User: How does a small helical binder grip a surface where hydrophobic patches lie among charged side chains and exposed backbone? My target is a Streptococcus GNAT family N-acetyltransferase.

Target: MKIKTVNEQTLSIWASFASQVWRTNEQELIEKFRNNKFPYEFLYFSSSEEPVAWISLSLRHDYVEGCQNSPTAYLEGIFIIPDYRSQGIADKLLSFAISWAENRGISQLASDAEFDNQLSQSFHVKYGFREVSRIVHYVLDLK

Starting minibinder: QNHFSKQFQLVRAFLEQVVRGMKAKGSSPEEIRHEAKLVVMDAQSERDKNLVSDAEADELLRIAEALI

Backbone model:
Amino acid sequence: MKIKTVNEQTLSIWASFASQVWRTNEQELIEKFRNNKFPYEFLYFSSSEEPVAWISLSLRHDYVEGCQNSPTAYLEGIFIIPDYRSQGIADKLLSFAISWAENRGISQLASDAEFDNQLSQSFHVKYGFREVSRIVHYVLDLK
Amino acid sequence: QNHFSKQFQLVRAFLEQVVRGMKAKGSSPEEIRHEAKLVVMDAQSERDKNLVSDAEADELLRIAEALI
């Protein structure tokens, strides 16, 4: 199989991919991974055995908008190196995520996208996700 | 015992389901222990905001081992 769990040998590549989606410092991600903060991280390998894509999954045990059962499988991030896009890799990663959830008795896969991220929103709709809500955040600053 | 959170109870229910399902499919004890650790790690992951405490995580792993 071309999809493998992230380990110490692939940790730096994982951090490079994840930092491009989550806008987080790579060294911080590596530290958090080593502190067991990311148990369900996977890399997709090309036919030449190079990591060219990533998917991050999690379990959400509290209420998730639009979901009926606990826990919900959650797509936390997905990244494909530009040169490897439009080659069916996203389909394979999502099929993997669906199987991952079904093998755990989970019936729904949820995700989110930022309001101004049109590409991510289009990706979700393309792959069959249904938009269920939007949230506006407010802050009142106090002295 | 009565100090354990609602989140602990949700994770426990799911963990028991996973362990029983893996046993029914013939998974080895080692495979089941590995998955139980991942479920508990996820409940303490960055995204779950440490949904369960360290004491709760220890209890979840004890419960899983008793079922294996």
């Amino acid at each position: 199989m071309k999809i493998k769990t992230v380990n110490e040998q692939t940790l730096s590549i994982w951090a490079s991919f994840a930092s491009q989606v989550w806008r987080t410092n790579e060294q911080e991600l590596i530290e958090k991974f080593r502190n067991n903060k990311f148990p369900y991280e996977f890399l997709y390998f090309s036919s030449s055995e190079e990591p060219v894509a990533w998917i991050s999954l999690s379990l959400r045990h509290d209420y998730v908008e639009g979901c009926q059962n606990s826990p919900t499988a959650y797509l936390e991030g997905i990244f494909i190196i530009p040169d490897y896009r439009s080659q069916g890799i996203a389909d394979k990663l999502l099929s993997f995520a669906i199987s991952w959830a079904e093998n755990r008795g989970i019936s729904q896969l949820a995700s989110d996208a930022e309001f101004d991220n049109q590409l991510s929103q289009s990706f979700h709709v393309k792959y069959g996700f249904r938009e269920v809500s939007r949230i506006v955040h407010y802050v009142l600053d106090l002295k | 015992q009565n100090h354990f959170s609602k989140q602990f109870q949700l994770v426990r229910a799911f963990l028991e389901q996973v362990v029983r399902g893996m046993k029914a499919k013939g998974s080895s004890p080692e495979e089941i222990r590995h998955e139980a650790k991942l479920v508990v790690m996820d409940a303490q992951s960055e995204r779950d905001k440490n949904l369960v405490s360290d004491a709760e995580a220890d209890e979840l792993l004890r419960i899983a081992e008793a079922l294996i």

Expert: It has to cover those patches while finding partners for the polar groups it takes out of water. Every structure and binding effect discussed here is inferred by computation, not measured.

User: Is the L38->K variant a poorer binder than the starting template?

Expert: Yes, it is predicted to be poorer. Binder L38, in helix 2, rests against target P39 and Y40. Lysine yields no reliable pose, perhaps because its charge suits those rings badly.

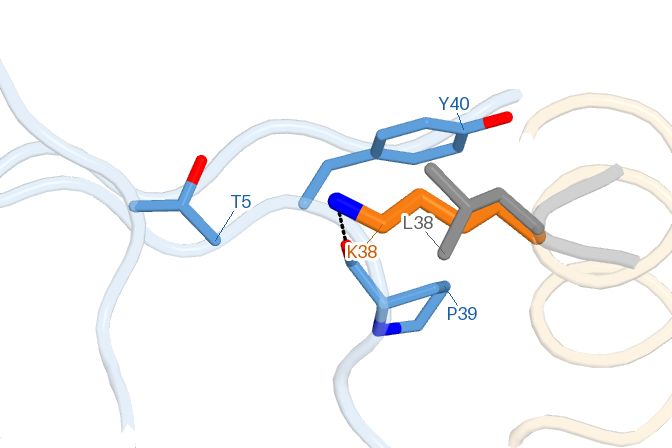
L38->K near target T5, P39 and Y40, with the old side chain gray, the new orange and target residues blue. Throughout, dashed lines are the polar contacts of just the one model drawn; a bond that most other predictions lack is treated as absent in the text.

User: Give me a call on D42->S: keep, cut, or indifferent?

Expert: Keep; predicted binding improves, making this the template. Serine, in helix 2, retains aspartate's hydrogen bond to the target's L59 backbone while withdrawing from P39, Y40 and S58. Removing a charge from this largely nonpolar patch may be what helps.

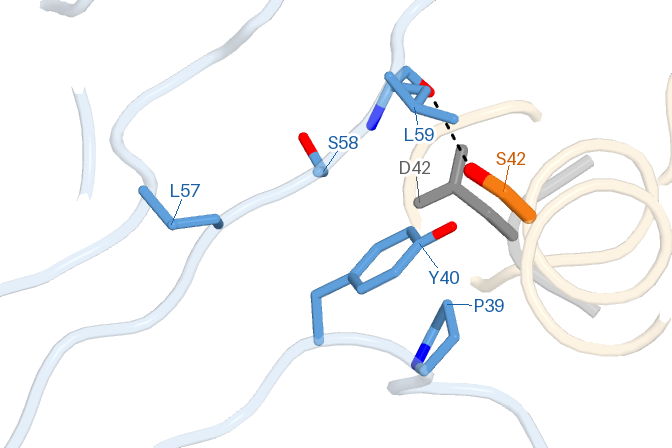
D42->S beside target P39, Y40, S58 and L59.

User: What happens when the binder carries G21->R, E46->D and L51->P?

Expert: Predicted binding improves greatly, and all three enter the template. In helix 1, R21 reaches target G105 and the E102 backbone, where glycine has no steady contact. In the binder's loop, D46 preserves the salt bridge to target K32, and P51 gives up leucine's contact with H61. Binder D48 and K49 also gain hydrogen bonds to target D62. No single mutation can take the credit.

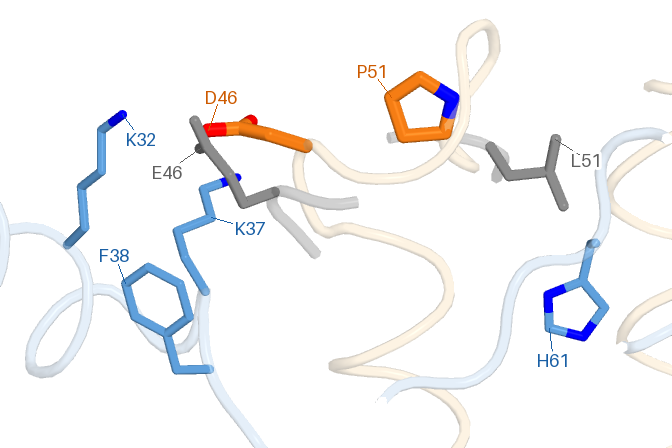
E46->D and L51->P with target K32, K37, F38 and H61.

User: Is a design with L38->R, S42->R and D48->R poorer than the template?

Expert: Yes, far poorer in the prediction, with no dependable pose. In the template, L38 and S42 cover target P39, Y40 and L59, while loop residue D48 bonds to the backbone of target H61 and D62. Three arginines may bring too much bulk and charge, but their effects cannot be separated.

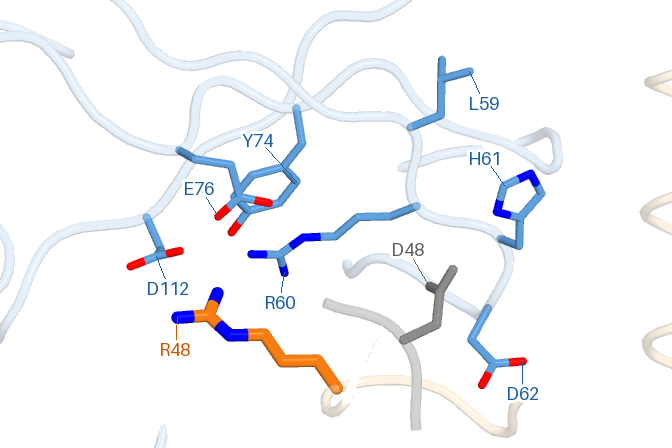
D48->R near target R60, H61 and D62.

User: Keep, cut, or indifferent on L38->W?

Expert: Cut; modelled binding worsens sharply. Tryptophan still covers target P39 and Y40 and adds N36, but binder V39 and S42 lose their hydrogen bonds to target Y40 and L59. The large ring probably displaces the helix.

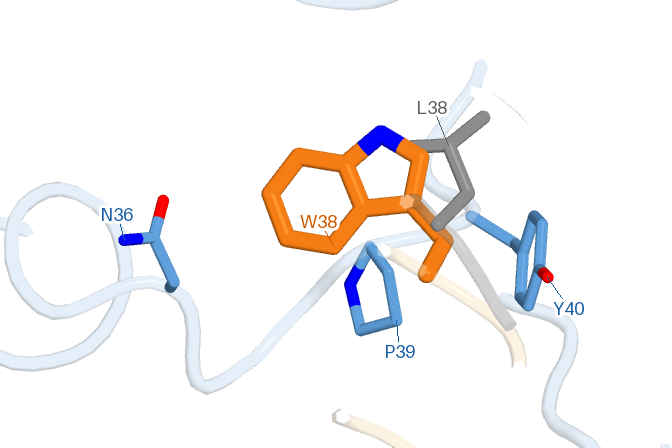
L38->W against target N36, P39 and Y40.

User: What happens to binding with L38->H?

Expert: It is predicted to deteriorate. Histidine keeps both of leucine's partners and adds a hydrogen bond to the target's P39 backbone, so the contacts don't explain the loss. The patch may simply prefer an aliphatic side chain.

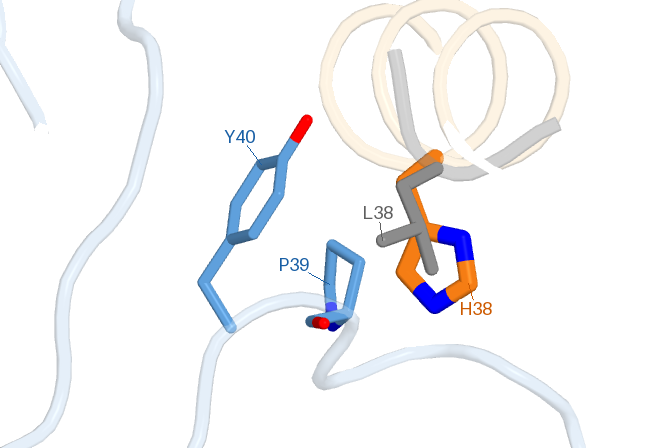
L38->H against target P39 and Y40.

User: Do E35->N, S42->R and K49->A make a poorer binder?

Expert: Yes, a much poorer one is expected, and its placement is uncertain. Template E35, in helix 2, bonds to target Y40 and pairs with R104; S42 meets target L59, and K49's backbone bonds to target D62. Losing the salt bridge or crowding position 42 could each contribute.

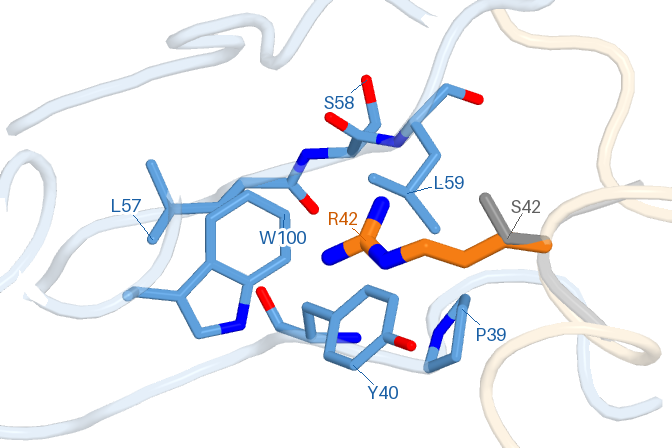
S42->R laid onto the earlier design's pose, near target Y40, S58 and L59.

User: What is your call on F14->V?

Expert: Cut; computed binding worsens greatly, and no trustworthy pose emerges. From helix 1, F14 nestles among target L59, P71, R104 and I106. Valine is probably too short to fill that mostly hydrophobic site.

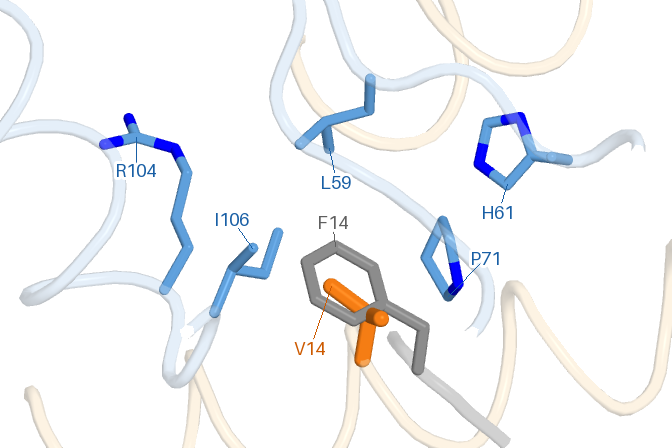
F14->V among target L59, P71, R104 and I106.

User: How does binding respond to M41->Q?

Expert: It is predicted to improve, so Q41 joins the template. Both side chains reach from helix 2 to target N36 and P39. Binder Q7 and D48 gain contacts with target H61, while binder V39 and S42 lose hydrogen bonds. An amide may suit this partly polar spot, though the contacts leave the cause unclear.

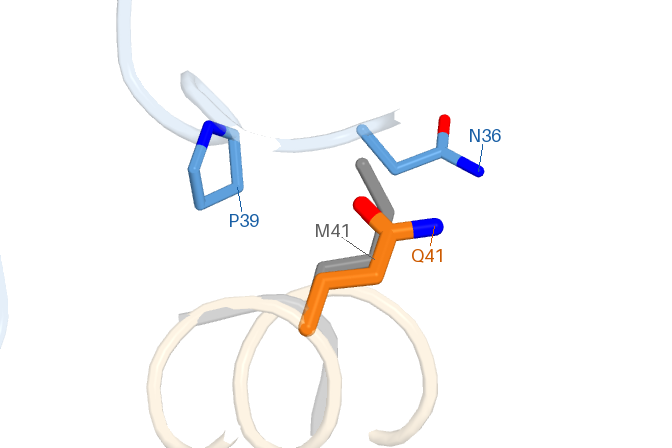
M41->Q beside target N36 and P39.

User: Is the Q41->V variant poorer than that template?

Expert: Yes, far poorer by prediction. Valine still touches target N36 and P39, but binder Q44 loses its backbone hydrogen bond to target K37, and D46 its salt bridge to target K32. A short, beta-branched residue may unsettle the end of the helix.

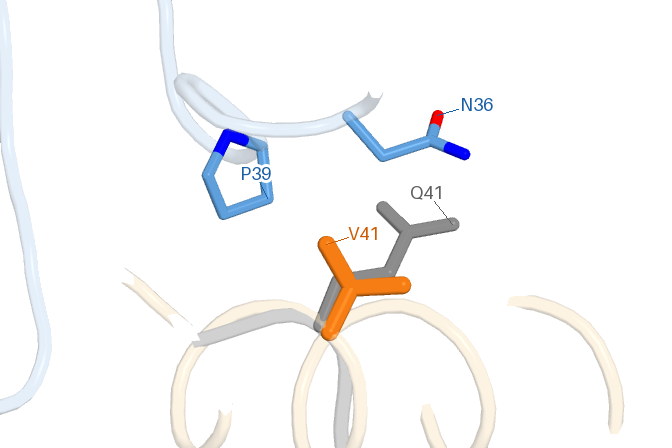
Q41->V beside target N36 and P39.

User: Keep, cut, or indifferent on Q17->N?

Expert: Cut; predicted binding worsens. Q17, in helix 1, hydrogen-bonds to the target's R104 backbone. Asparagine offers the same amide one carbon closer to the helix, apparently too far away for lasting contact.

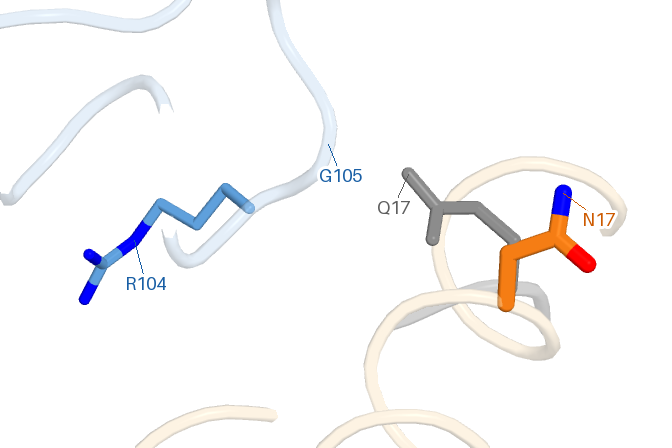
Q17->N near target R104 and G105.

User: What happens with R21->T, Q41->L and S42->F together?

Expert: Modelled binding deteriorates severely, leaving no credible pose. Template R21 bonds to the backbone of target E102 and N103, while Q41 and S42 lie against target N36, P39 and L59. Threonine may fall short and phenylalanine may crowd, but this design isolates neither effect.

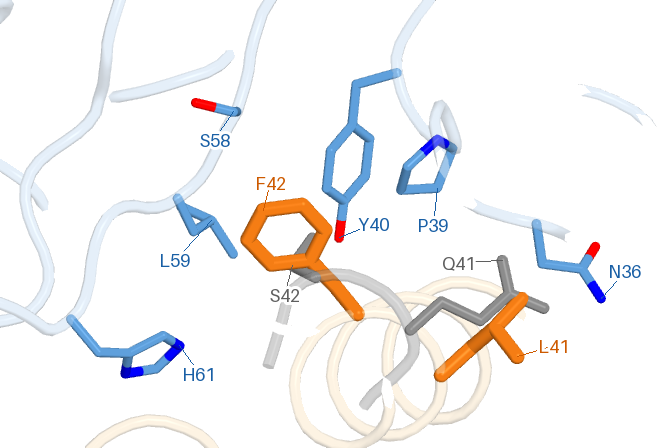
S42->F and Q41->L near target N36, P39, Y40 and L59.

User: Does Q7->S give a poorer binder?

Expert: Yes, the predicted loss is large. Q7, in helix 1, leans on target H61, whereas serine finds no stable partner. Shorter reach is a plausible cause, although one lost contact hardly explains so large a drop.

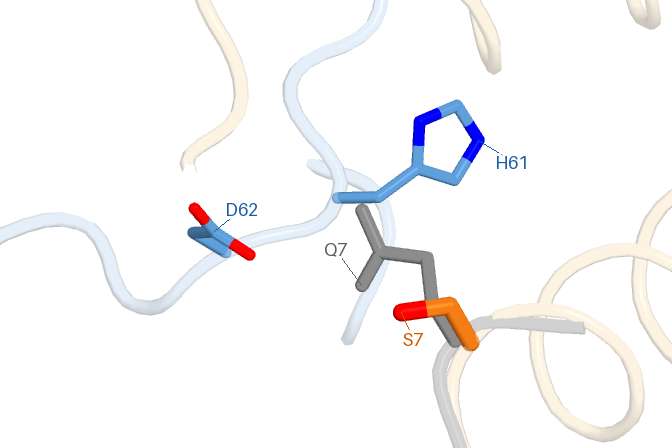
Q7->S near target H61 and D62.

User: Give me a call on R21->Q.

Expert: Cut; computed binding worsens. Glutamine only grazes target N103, R104 and G105, losing arginine's hydrogen bonds to the E102 and N103 backbone. Arginine's length and positive charge probably suit the carbonyls exposed where that target helix ends.

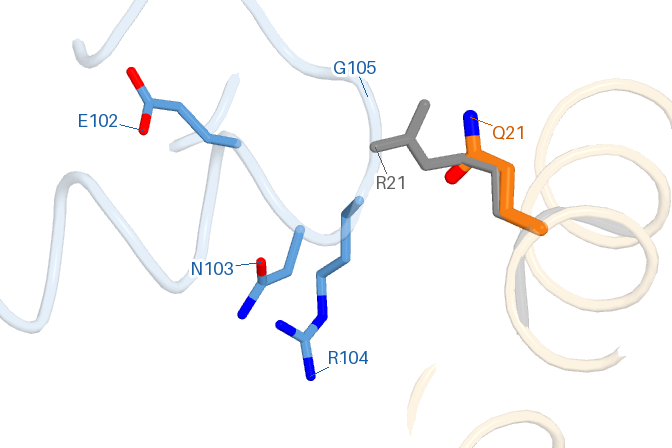
R21->Q near target E102, N103, R104 and G105.

User: What happens when the binder carries S42->N?

Expert: Predicted binding stays about level, and the template keeps serine. Both touch target L59; asparagine also bonds to its backbone and reaches Y40. Losses elsewhere, including binder D46's salt bridge to target K32, may offset those gains.

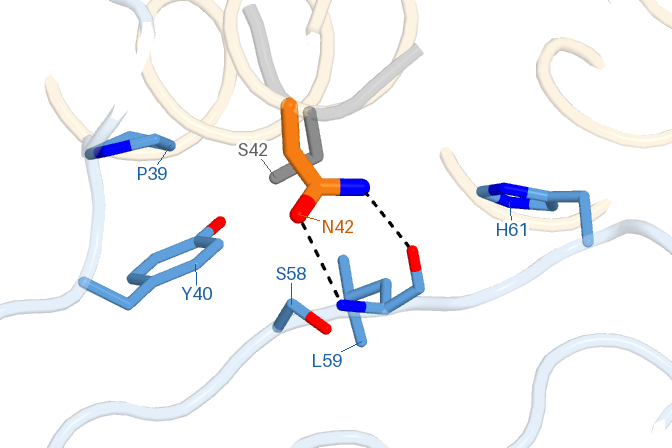
S42->N beside target Y40, S58 and L59.

User: Is the R47->P variant a poorer binder?

Expert: Yes, it is expected to be far poorer. Loop residue R47 forms a salt bridge with target E76, despite lying against positively charged R60. Proline holds no steady contact, and neighboring D48 loses hydrogen bonds to target H61 and D62, suggesting that the loop is reshaped too.

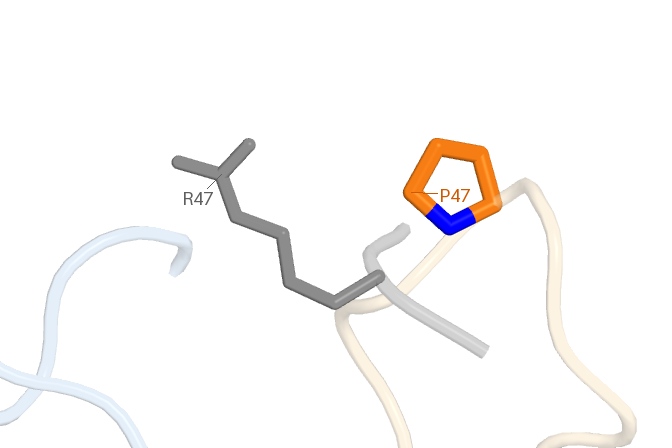
R47->P with the old binder laid onto the new pose and no target residue close enough to draw.

User: Which design comes out best overall?

Expert: The one carrying G21->R, M41->Q, D42->S, E46->D and L51->P. It is predicted to bind far better than the start, with a confidently modelled interface.

Final sequence: QNHFSKQFQLVRAFLEQVVRRMKAKGSSPEEIRHEAKLVVQSAQSDRDKNPVSDAEADELLRIAEALI

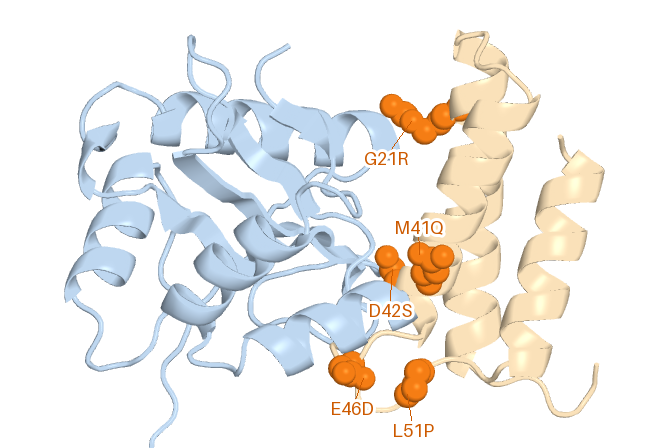
The final complex, with the target pale blue, the binder pale orange and side chains changed from the start as orange spheres.

User: So what does this target want from a binder?

Expert: The predictions favor two hydrophobic anchors: aromatic F14 against target L59, P71 and I106, and medium-sized, aliphatic L38 against target P39 and Y40. Around them they favor polar side chains with reach: Q7 for target H61, Q17 and R21 for the target backbone from E102 to R104, and Q41 beside target N36. Binder position 42 does best small and neutral, as serine or asparagine. In the loop, R47 pairs with target E76, while D46 and D48 meet target K32 and D62, though neither aspartate is tested alone.

The predictions argue against shortening the side chains at 7, 14, 17 or 21, and against charge or rings at 38, valine at 41 and proline at 47. Bulk at 42 also looks risky, but that evidence comes only from combined mutations.